The target is a dinitrogenase iron-molybdenum cofactor biosynthesis domain-containing protein from Spirochaetales.

Target sequence: MADKEKTVESSPSKYRVAVASTDGESVNIHYGKSNLFYIYYVDDETGYDLVEKRSVTPVCQDGSHVKSDMEESVKQFKDCKYVVASRIGAGALQALTSSGIISMELPGSIDDAILKVWKYNRVQGLFSNLQSE

Starting antibody Fv, numbered sequentially along each chain: VH: QVQLQQSGAELVKPGASVKISCKASGYISTRAAFNWVKQRPGKGLEWIGQISLKTGGTNYNGKFKGKATLTADKSSSTAYMQFSSLTSEDSAVYFCARSNLLDPHALRYWGQGTTLTVSS VL: DIQMTQTTSSLSASLGDRVSISCRASQDISNLLNWYQQKPDGTVKLLIHYTKLLASGVPSRFSGSGFGTDYSLTITNLEQEDIATYFCQQSYSGTVTFGAGTKLEIK

Predicted complex (target, then binder):
């Protein structure tokens, strides 16, 4: 059976959050060391759900990496508005920001992290009209 | 997408008890809260309380404590509100409304309402 | 409890008009303010949450604004389907309270 994977575009009320986690319960690993990201779909109407467990190649194993490896790493999250990890190094922060991805260091439970992302995103929605020309 | 179906109208005598149901269909998540709202003719909306589908935890408007009892069945995504010791002041339309637990007081999906008439 | 006041109980306007409905909270509610529409047949829906965020399927001619204690709902290019009663609601406290409602009629 061939199913077409649904592409979810970000919007003020609907977006994806990638969470670095080893156990699917907590935000407990550094962005560059994680080989697994839990992808949540957030929708103001229905709340949030896990929609994918995404395997990735860790960028940072021994503290060395090249710029192109970081740029390739962040492309794996182009469908996500937010990336969450326990820690995010300066290189990853710059690469994610350059790709239009908002990154946050939110150690603790995934549920609490998603709530914090949602609150942040909601405030951003208040200011969208105030920044028009 | 999410639809809420409430039980039918009730005609009861003073002093009776009644139980109203609200069944959710469509997208079903345990990360939901069911809210109940009273509306009397010529009056506005009064929030009665809410129940978390995931935990069964309740939060009541103090005006309705001891009058209304909220329960839920997680497996059927159905919320219940039971009234006791009914009086004519309880005659109203009662709505259920579902919210998600990120924003539990934004009442996004509403049932059709259940008319309760308490008549001597 | 936080009291929500809608001083205008009813208002009448013409098709195509712009109208605004006011809502005042008894204390600062930090933009945690929602708007609901109740049609004459009794059906209720969420229009706006968090002061100005439109709920799914709500036409863009509806907008919300406000800050602190003072909030408003604005409807532009008024249409026949907008005949309804509009309620504000605070979600700041652990208990929910509604305004008394503003009934909109079209001449």
């Amino acid at each position: 059976m061939a199913d077409k994977e649904k592409t979810v575009e970000s919007s003020p009320s609907k977006y994806r959050v990638a969470v670095a986690s080893t156990d699917g319960e907590s935000v407990n690993i550094h962005y560059g060391k994680s080989n697994l990201f839990y992808i949540y779909y957030v929708d103001d109407e229905t709340g949030y759900d896990l929609v994918e467990k995404r395997s990735v190649t860790p960028v940072c194993q021994d503290g060395s990496h090249v710029k192109s490896d970081m740029e390739e790493s962040v492309k794996q999250f182009k469908d996500c508005k937010y990336v969450v990890a326990s820690r995010i190094g300066a290189g990853a922060l710059q690469a994610l920001t350059s790709s239009g991805i908002i990154s946050m260091e939110l150690p603790g439970s995934i549920d609490d992290a998603i709530l914090k992302v949602w609150k942040y995103n909601r405030v951003q929605g208040l200011f969208s009209n105030l920044q028009s020309e | 997408q999410v639809q809420l179906q409430q039980s039918g109208a009730e005609l009861v005598k003073p002093g009776a008890s009644v139980k109203i149901s609200c069944k959710a269909s469509g997208y079903i998540s345990t990360r939901a809260a069911f809210n109940w709202v009273k509306q009397r003719p010529g009056k506005g909306l009064e929030w009665i309380g809410q129940i978390s589908l995931k935990t069964g935890g309740t939060n009541y408007n103090g005006k309705f404590k001891g009058k209304a009892t909220l329960t839920a069945d997680k497996s059927s995504s159905t919320a219940y509100m039971q009234f006791s010791s009914l009086t004519s002041e309880d005659s109203a339309v009662y709505f259920c409304a579902r919210s998600n637990l990120l924003d539990p007081h934004a009442l996004r999906y509403w049932g059709q309402g259940t008319t309760l008439t308490v008549s001597s | 409890d936080i009291q929500m006041t809608q001083t205008t109980s009813s208002l009448s306007a013409s098709l195509g008009d712009r109208v605004s409905i006011s809502c005042r909270a008894s204390q600062d509610i930090s933009n945690l303010l929602n708007w609901y529409q109740q049609k004459p047949d009794g059906t209720v829906k969420l229009l706006i949450h968090y002061t100005k965020l439109l709920a799914s399927g709500v036409p863009s001619r509806f907008s919300g604004s406000g800050f602190g204690t003072d909030y408003s709902l604005t409807i532009t290019n008024l249409e026949q389907e907008d005949i309804a009663t509009y309620f504000c609601q605070q979600s700041y406290s652990g208990t929910v309270t509604f305004g008394a409602g503003t009934k909109l009629e079209i001449k």

All structures and binding outcomes described here are computed predictions, not measurements.

Trial 1 makes the change VH R31D, which ranks far worse than the starting design, the first baseline. VH Arg31, in CDR-H1, lies against target Tyr48, hydrogen-bonds to its backbone and side chain, and forms a salt bridge with target Asp111. The variant has no reliable predicted binding mode. Aspartate is probably too short to replace these contacts, and its charge is likely unwelcome near target Asp49 and Asp111.

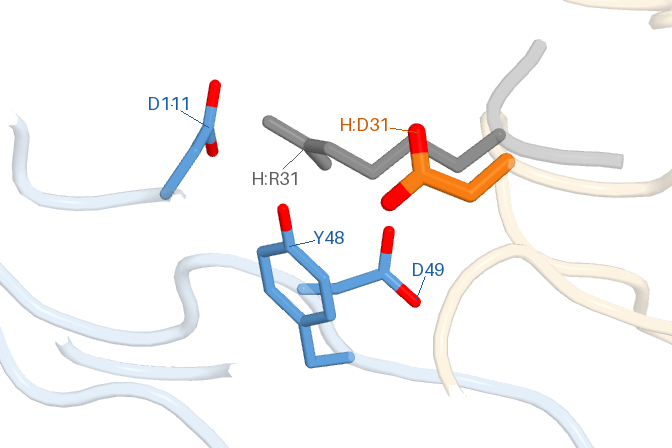
VH R31D is shown with target Tyr48, Asp49 and Asp111, with the old side chain in gray, the new one in orange and target residues in blue. Each close-up shows one of several predicted models, with close polar atoms joined by dashes; the text counts only contacts that most of the models share.

In trial 2, VH L102Q comes out behind in the prediction. VH Leu102, in CDR-H3, rests against target Gly47, Tyr48, Leu115 and Trp118, whereas glutamine keeps only the two aromatic partners. VH Arg31 also loses its hydrogen bond to the target backbone. Polar contacts appear elsewhere, including a salt bridge from VH Lys54 to target Asp111, but they apparently cannot make up for a poorer fit to this largely nonpolar patch.

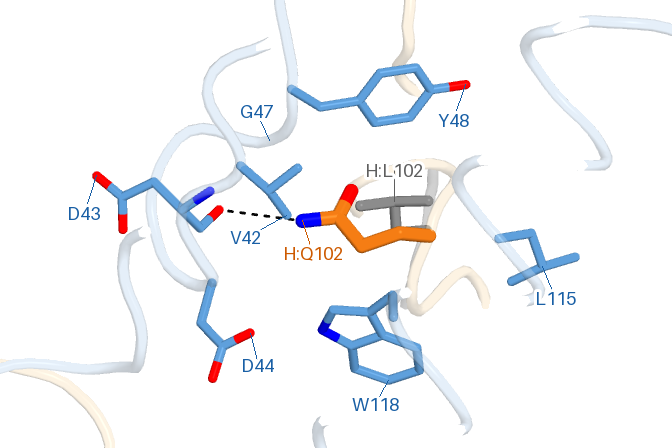
VH L102Q is shown with target residues including Gly47, Tyr48, Leu115 and Trp118.

Trial 3, VL A55Y, ranks far worse. VL Ala55, in CDR-L2, only grazes target Glu45, and with tyrosine in its place the complex cannot be modelled with confidence. A plausible reading is that the ring does not fit: a light contact need not mean there is room to fill.

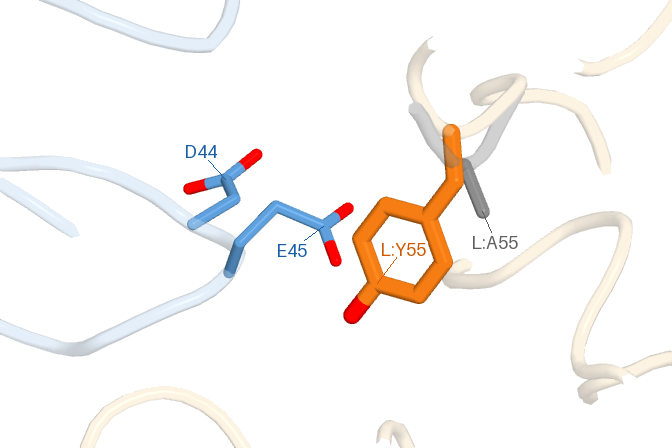
VL A55Y is laid onto the earlier design's pose, beside target Asp44 and Glu45.

With VH L102K, trial 4 falls far behind the baseline. No dependable pose emerges to show what becomes of the leucine's contacts. Lysine would bring a charge to the patch around target Leu115 and Trp118, so this result, like that for glutamine, suggests a need for a nonpolar side chain.

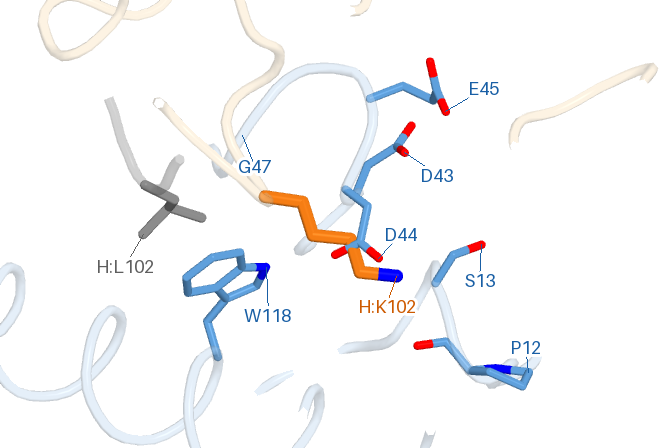
VH L102K is laid onto the earlier design's pose, with target residues including Asp44, Gly47 and Trp118.

Trial 5 introduces VH Y109F, which comes out ahead and becomes the baseline. This CDR-H3 residue lies against target Glu45 both before and after the change. The ring seems sufficient without its hydroxyl, although the contacts do not explain the gain.

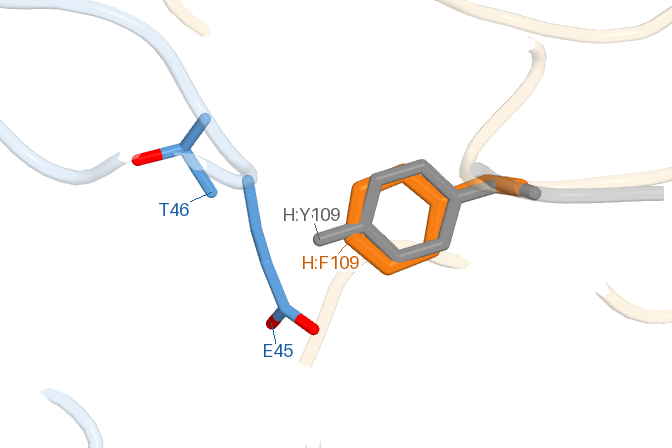
VH Y109F is shown beside target Glu45 and Thr46.

Trial 6 combines VH D103S/R108Y/F109Y and ranks far worse. In the baseline's CDR-H3, VH Asp103 contacts target Trp118, VH Arg108 lies along target Asp44 and Glu45 and hydrogen-bonds to the backbone of the former, and VH Phe109 meets target Glu45. The variant cannot be placed reliably. It reverses the previous improvement, but the loss cannot be assigned to any one of the three changes.

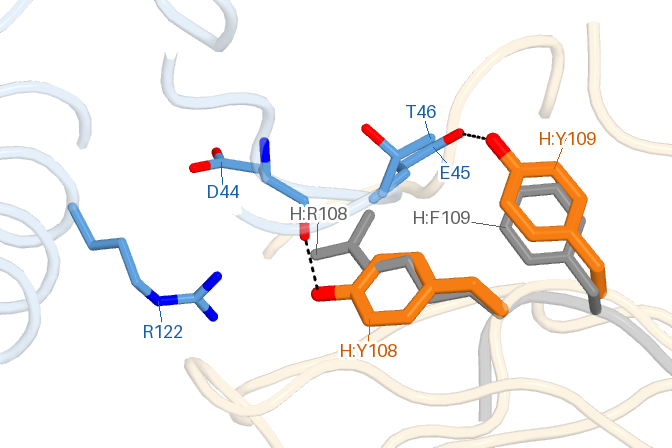
VH R108Y/F109Y is shown with target Asp44, Glu45, Thr46 and Arg122.

VH L102F, in trial 7, comes out far behind. The baseline leucine nestles among target Gly47, Tyr48, Ile114, Leu115 and Trp118, while phenylalanine leaves the binding mode uncertain. Taken with the glutamine and lysine results, this suggests that the site selects for size and shape as well as hydrophobicity.

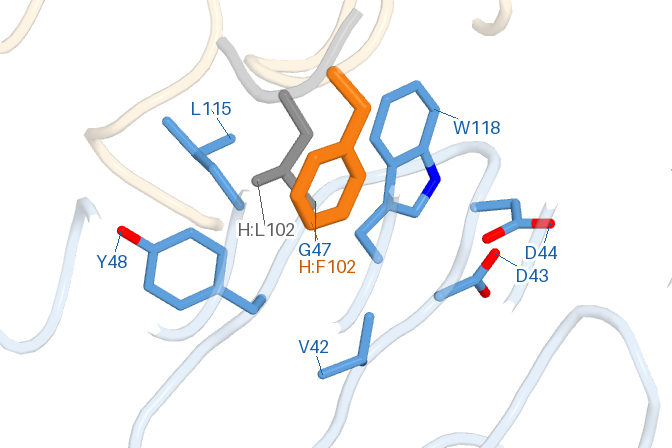
VH L102F is shown among target residues including Gly47, Tyr48, Leu115 and Trp118.

Trial 8 joins VH A106S with VL N31F/K52A and ranks better, so all three changes are carried forward. In CDR-L1, VL Asn31 has no stable target contact, but the phenylalanine replacing it reaches target Leu126. In CDR-L2, VL Lys52 lies against that same leucine, and its alanine replacement only brushes target Leu126, Asn129 and Leu130. VH position 106, in CDR-H3, makes no lasting contact in either form. An aromatic ring plausibly suits this hydrophobic stretch of helix better than a lysine does, though no change is tested alone.

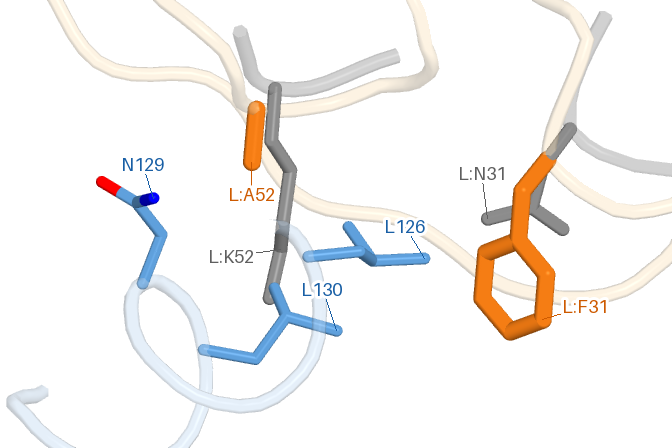
VL N31F/K52A is shown with target Leu126, Asn129 and Leu130.

In trial 9, VH R108Y comes out ahead in the prediction and is kept. Tyrosine gives up the arginine's hydrogen bond to the backbone of target Asp44 but still lies along target Asp44 and Glu45. Elsewhere, VL His49, Thr51 and Leu53 gain contacts with target Asp44, Leu126 and Arg122, respectively, so the benefit may come from a closer seating of VL. The same change was part of trial 6, which shows that a losing combination can contain a change that helps in another setting.

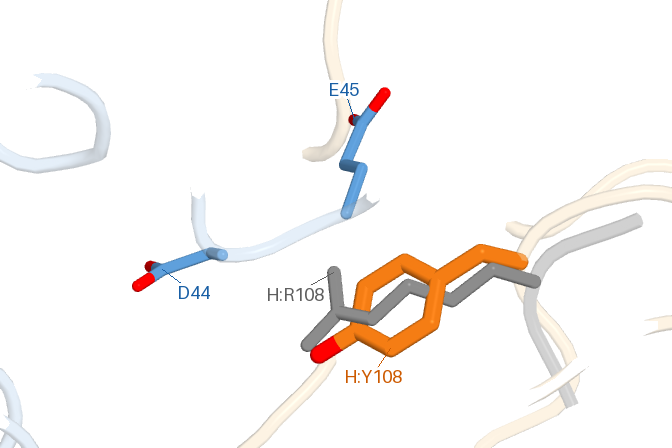
VH R108Y is shown beside target Asp44 and Glu45.

Trial 10 tests VL Y50D, which ranks far worse. VL Tyr50, in CDR-L2, covers target Arg122, Val123 and Leu126. Aspartate exchanges that coverage for a salt bridge with target Arg122, which also pairs with VH Asp103. Meanwhile, the contacts just gained by VL His49 and Thr51 disappear, as does the hydrogen bond from VH Arg31 to the target backbone. Charge pairing appears to be a poor substitute for a broad ring against this helix.

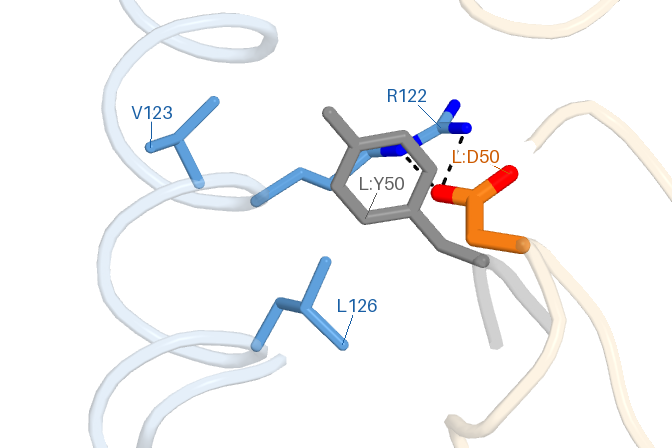
VL Y50D is shown with target Arg122, Val123 and Leu126.

Trial 11, VH R98K/D103A with VL Y50E, comes out far behind. Beforehand, VH Arg98 at the base of CDR-H3 grazes target Thr46, VH Asp103 meets target Trp118, and VL Tyr50 spans its patch of helix. Afterwards, no trustworthy complex is predicted. The result is consistent with an acid being unsuitable at VL position 50, but the VH changes may also contribute.

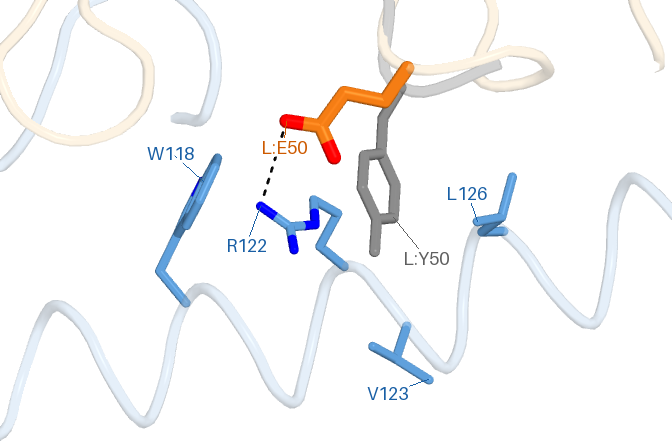
VL Y50E is shown with target Trp118, Arg122, Val123 and Leu126.

VH A33Y ranks better in trial 12 and enters the baseline. Neither alanine nor tyrosine at this CDR-H1 position makes a steady contact with the target. Nearby, VH Arg31 loses its hydrogen bond to the side chain of target Tyr48 and its salt bridge with target Asp111, and in the new model it pairs with target Asp49. The contacts do not readily explain the gain, which may reflect an indirect effect on loop shape.

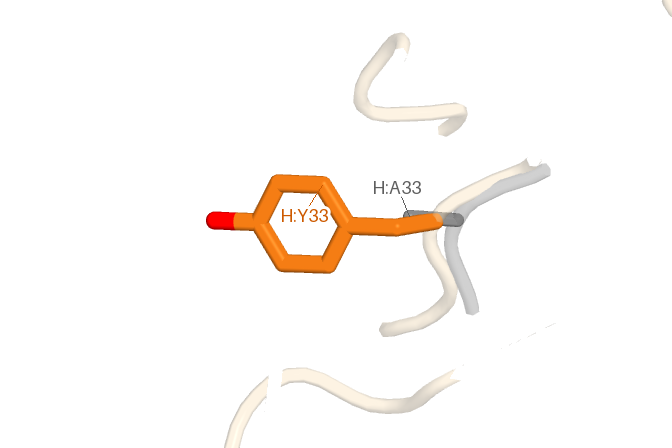
VH A33Y is shown with no target residue close enough to be drawn.

Trial 13 makes the change VL L32E, which ranks about level with the baseline and is not kept. VL Leu32, in CDR-L1, only skims target Arg122, whereas glutamate forms a salt bridge with it, as does VH Asp103. VH Leu101 also gains contact with target Tyr48, while the backbone of VL Ala52 loses a hydrogen bond to target Asn129. The new charge pairs may do little more than repay the cost of displacing water.

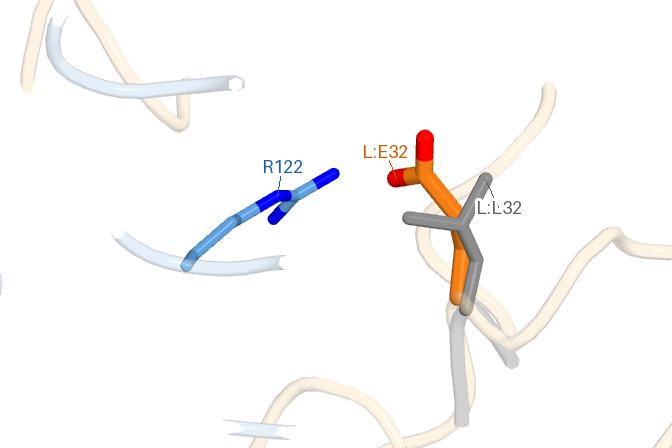
VL L32E is shown beside target Arg122.

In trial 14, VH D103S with VL L32E/L53R comes out behind. VH Ser103 retains the contact with target Trp118, and VL Glu32 again pairs with target Arg122. In CDR-L2, VL Leu53 lies against target Arg122 and Gly125; arginine keeps only the first of these and adds a salt bridge with target Asp44. VH Tyr108 gains a hydrogen bond to the target backbone, but VH Arg31 loses its own, and VL Thr51 leaves target Leu126. The added polar contacts seem not to offset the losses, though no single change can be blamed.

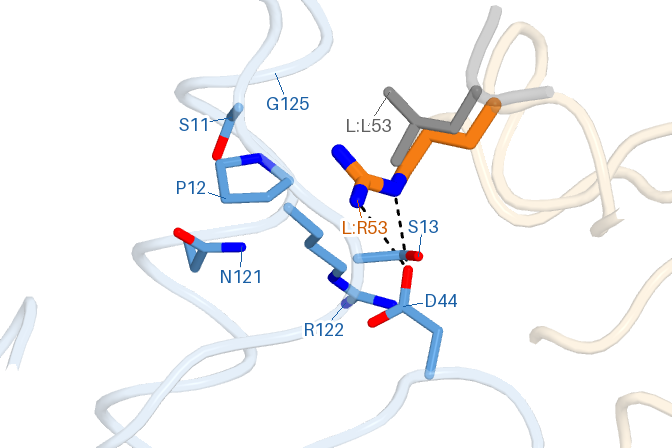
VL L53R is shown with target residues including Asp44, Arg122 and Gly125.

Trial 15 pairs VH Y27W/N100S with VL Y50F and ranks worse. VH Tyr27, in CDR-H1, contacts target Thr46 and Asp49 and hydrogen-bonds to the latter, while tryptophan meets target Lys6 instead. VH Asn100, in CDR-H3, hydrogen-bonds to the backbone of target Asp44 and Glu45 and rests on target Thr46 and Gly47, a stretch that the shorter serine scarcely reaches. VL Phe50 preserves the tyrosine's contacts. VH Ser29 gains a hydrogen bond to target Asp49, and VH Arg31 recovers its bonds to target Tyr48 and Asp111. The contacts point to the VH changes as the likelier cause, but neither is isolated.

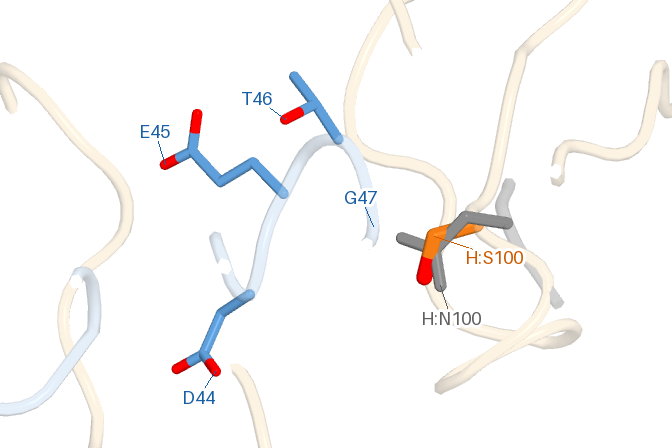
VH N100S is shown with target Asp44, Glu45, Thr46 and Gly47.

VH N100A with VL Y50L/A55V puts trial 16 far behind the baseline. VH Ala100 cannot make the asparagine's side-chain hydrogen bonds, VL Leu50 keeps target Arg122 and Leu126 but misses Val123, and VL Val55 grazes target Glu45 as alanine does. VH Asp103 gains a salt bridge with target Arg122, while VH Tyr27, VH Leu102 and VL Thr51 lose contact with target Asp49, Gly47 and Leu126, respectively. The combination appears to loosen the fit of both chains.

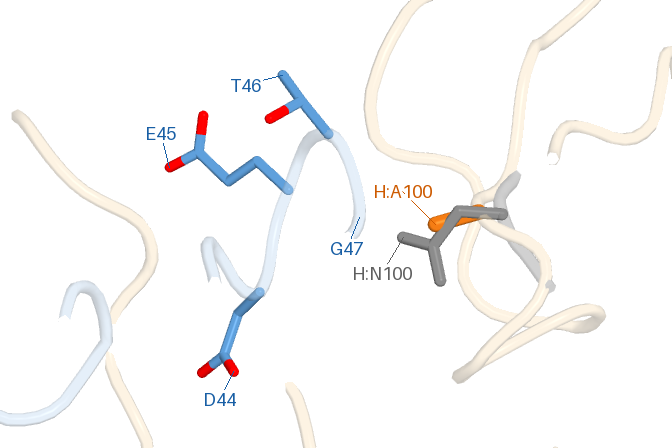
VH N100A is shown with target Asp44, Glu45, Thr46 and Gly47.

Trial 17, VL G94S, leaves the ranking essentially unchanged and is not adopted. Neither residue at this CDR-L3 position contacts the target consistently, which probably explains the indifference.

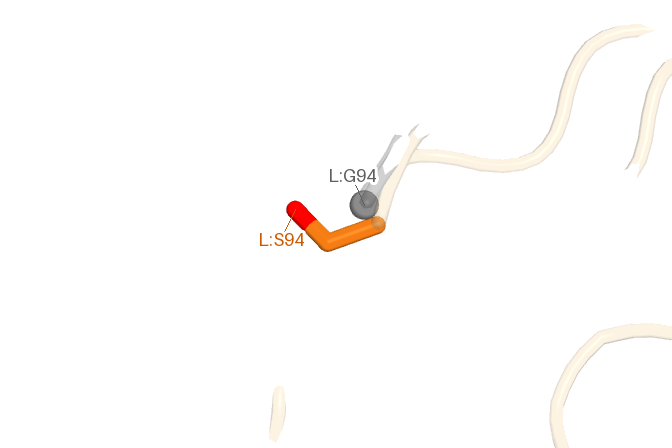
VL G94S is shown with no target residue near enough to be drawn.

The best design overall is that of trial 12, which carries VH A33Y/A106S/R108Y/Y109F and VL N31F/K52A. It ranks far better than the starting design, and its interface is predicted with confidence.

Final design: VH: QVQLQQSGAELVKPGASVKISCKASGYISTRAYFNWVKQRPGKGLEWIGQISLKTGGTNYNGKFKGKATLTADKSSSTAYMQFSSLTSEDSAVYFCARSNLLDPHSLYFWGQGTTLTVSS VL: DIQMTQTTSSLSASLGDRVSISCRASQDISFLLNWYQQKPDGTVKLLIHYTALLASGVPSRFSGSGFGTDYSLTITNLEQEDIATYFCQQSYSGTVTFGAGTKLEIK

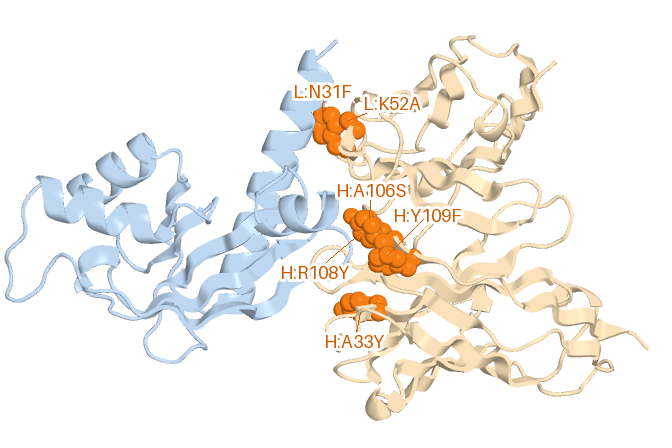
The whole final complex is shown with the target in pale blue, the binder in pale orange and the side chains that differ from the start as orange spheres.

Along the target's loop and strand from Asp44 to Asp49, the predictions favor hydrogen bonds to the backbone, flanked by aromatic rings. VH Arg31, VH Asn100 and the backbone of VL Ser56 supply such polar contacts, and VH Tyr27 bonds to target Asp49, although only the arginine is tested alone. Beside target Asp44 and Glu45, tyrosine is preferred to arginine at VH position 108 despite the acidic surface, and phenylalanine to tyrosine at VH position 109.

On the target's helical surface, the predictions favor well-fitted hydrophobic contact. This means leucine at VH position 102 between target Tyr48, Leu115 and Trp118, and an aromatic ring at VL position 50 across target Arg122, Val123 and Leu126. VL Leu53 and Phe31 extend that coverage to target Gly125 and Phe127, though the evidence for them comes from combined changes.

The predictions disfavor an acid at VH position 31 or VL position 50, a polar, charged or aromatic replacement for VH Leu102, and a bulky ring at VL position 55. No variant that adds a salt bridge to target Arg122 comes out ahead, so the models give no reason to trade close packing or backbone hydrogen bonds for one.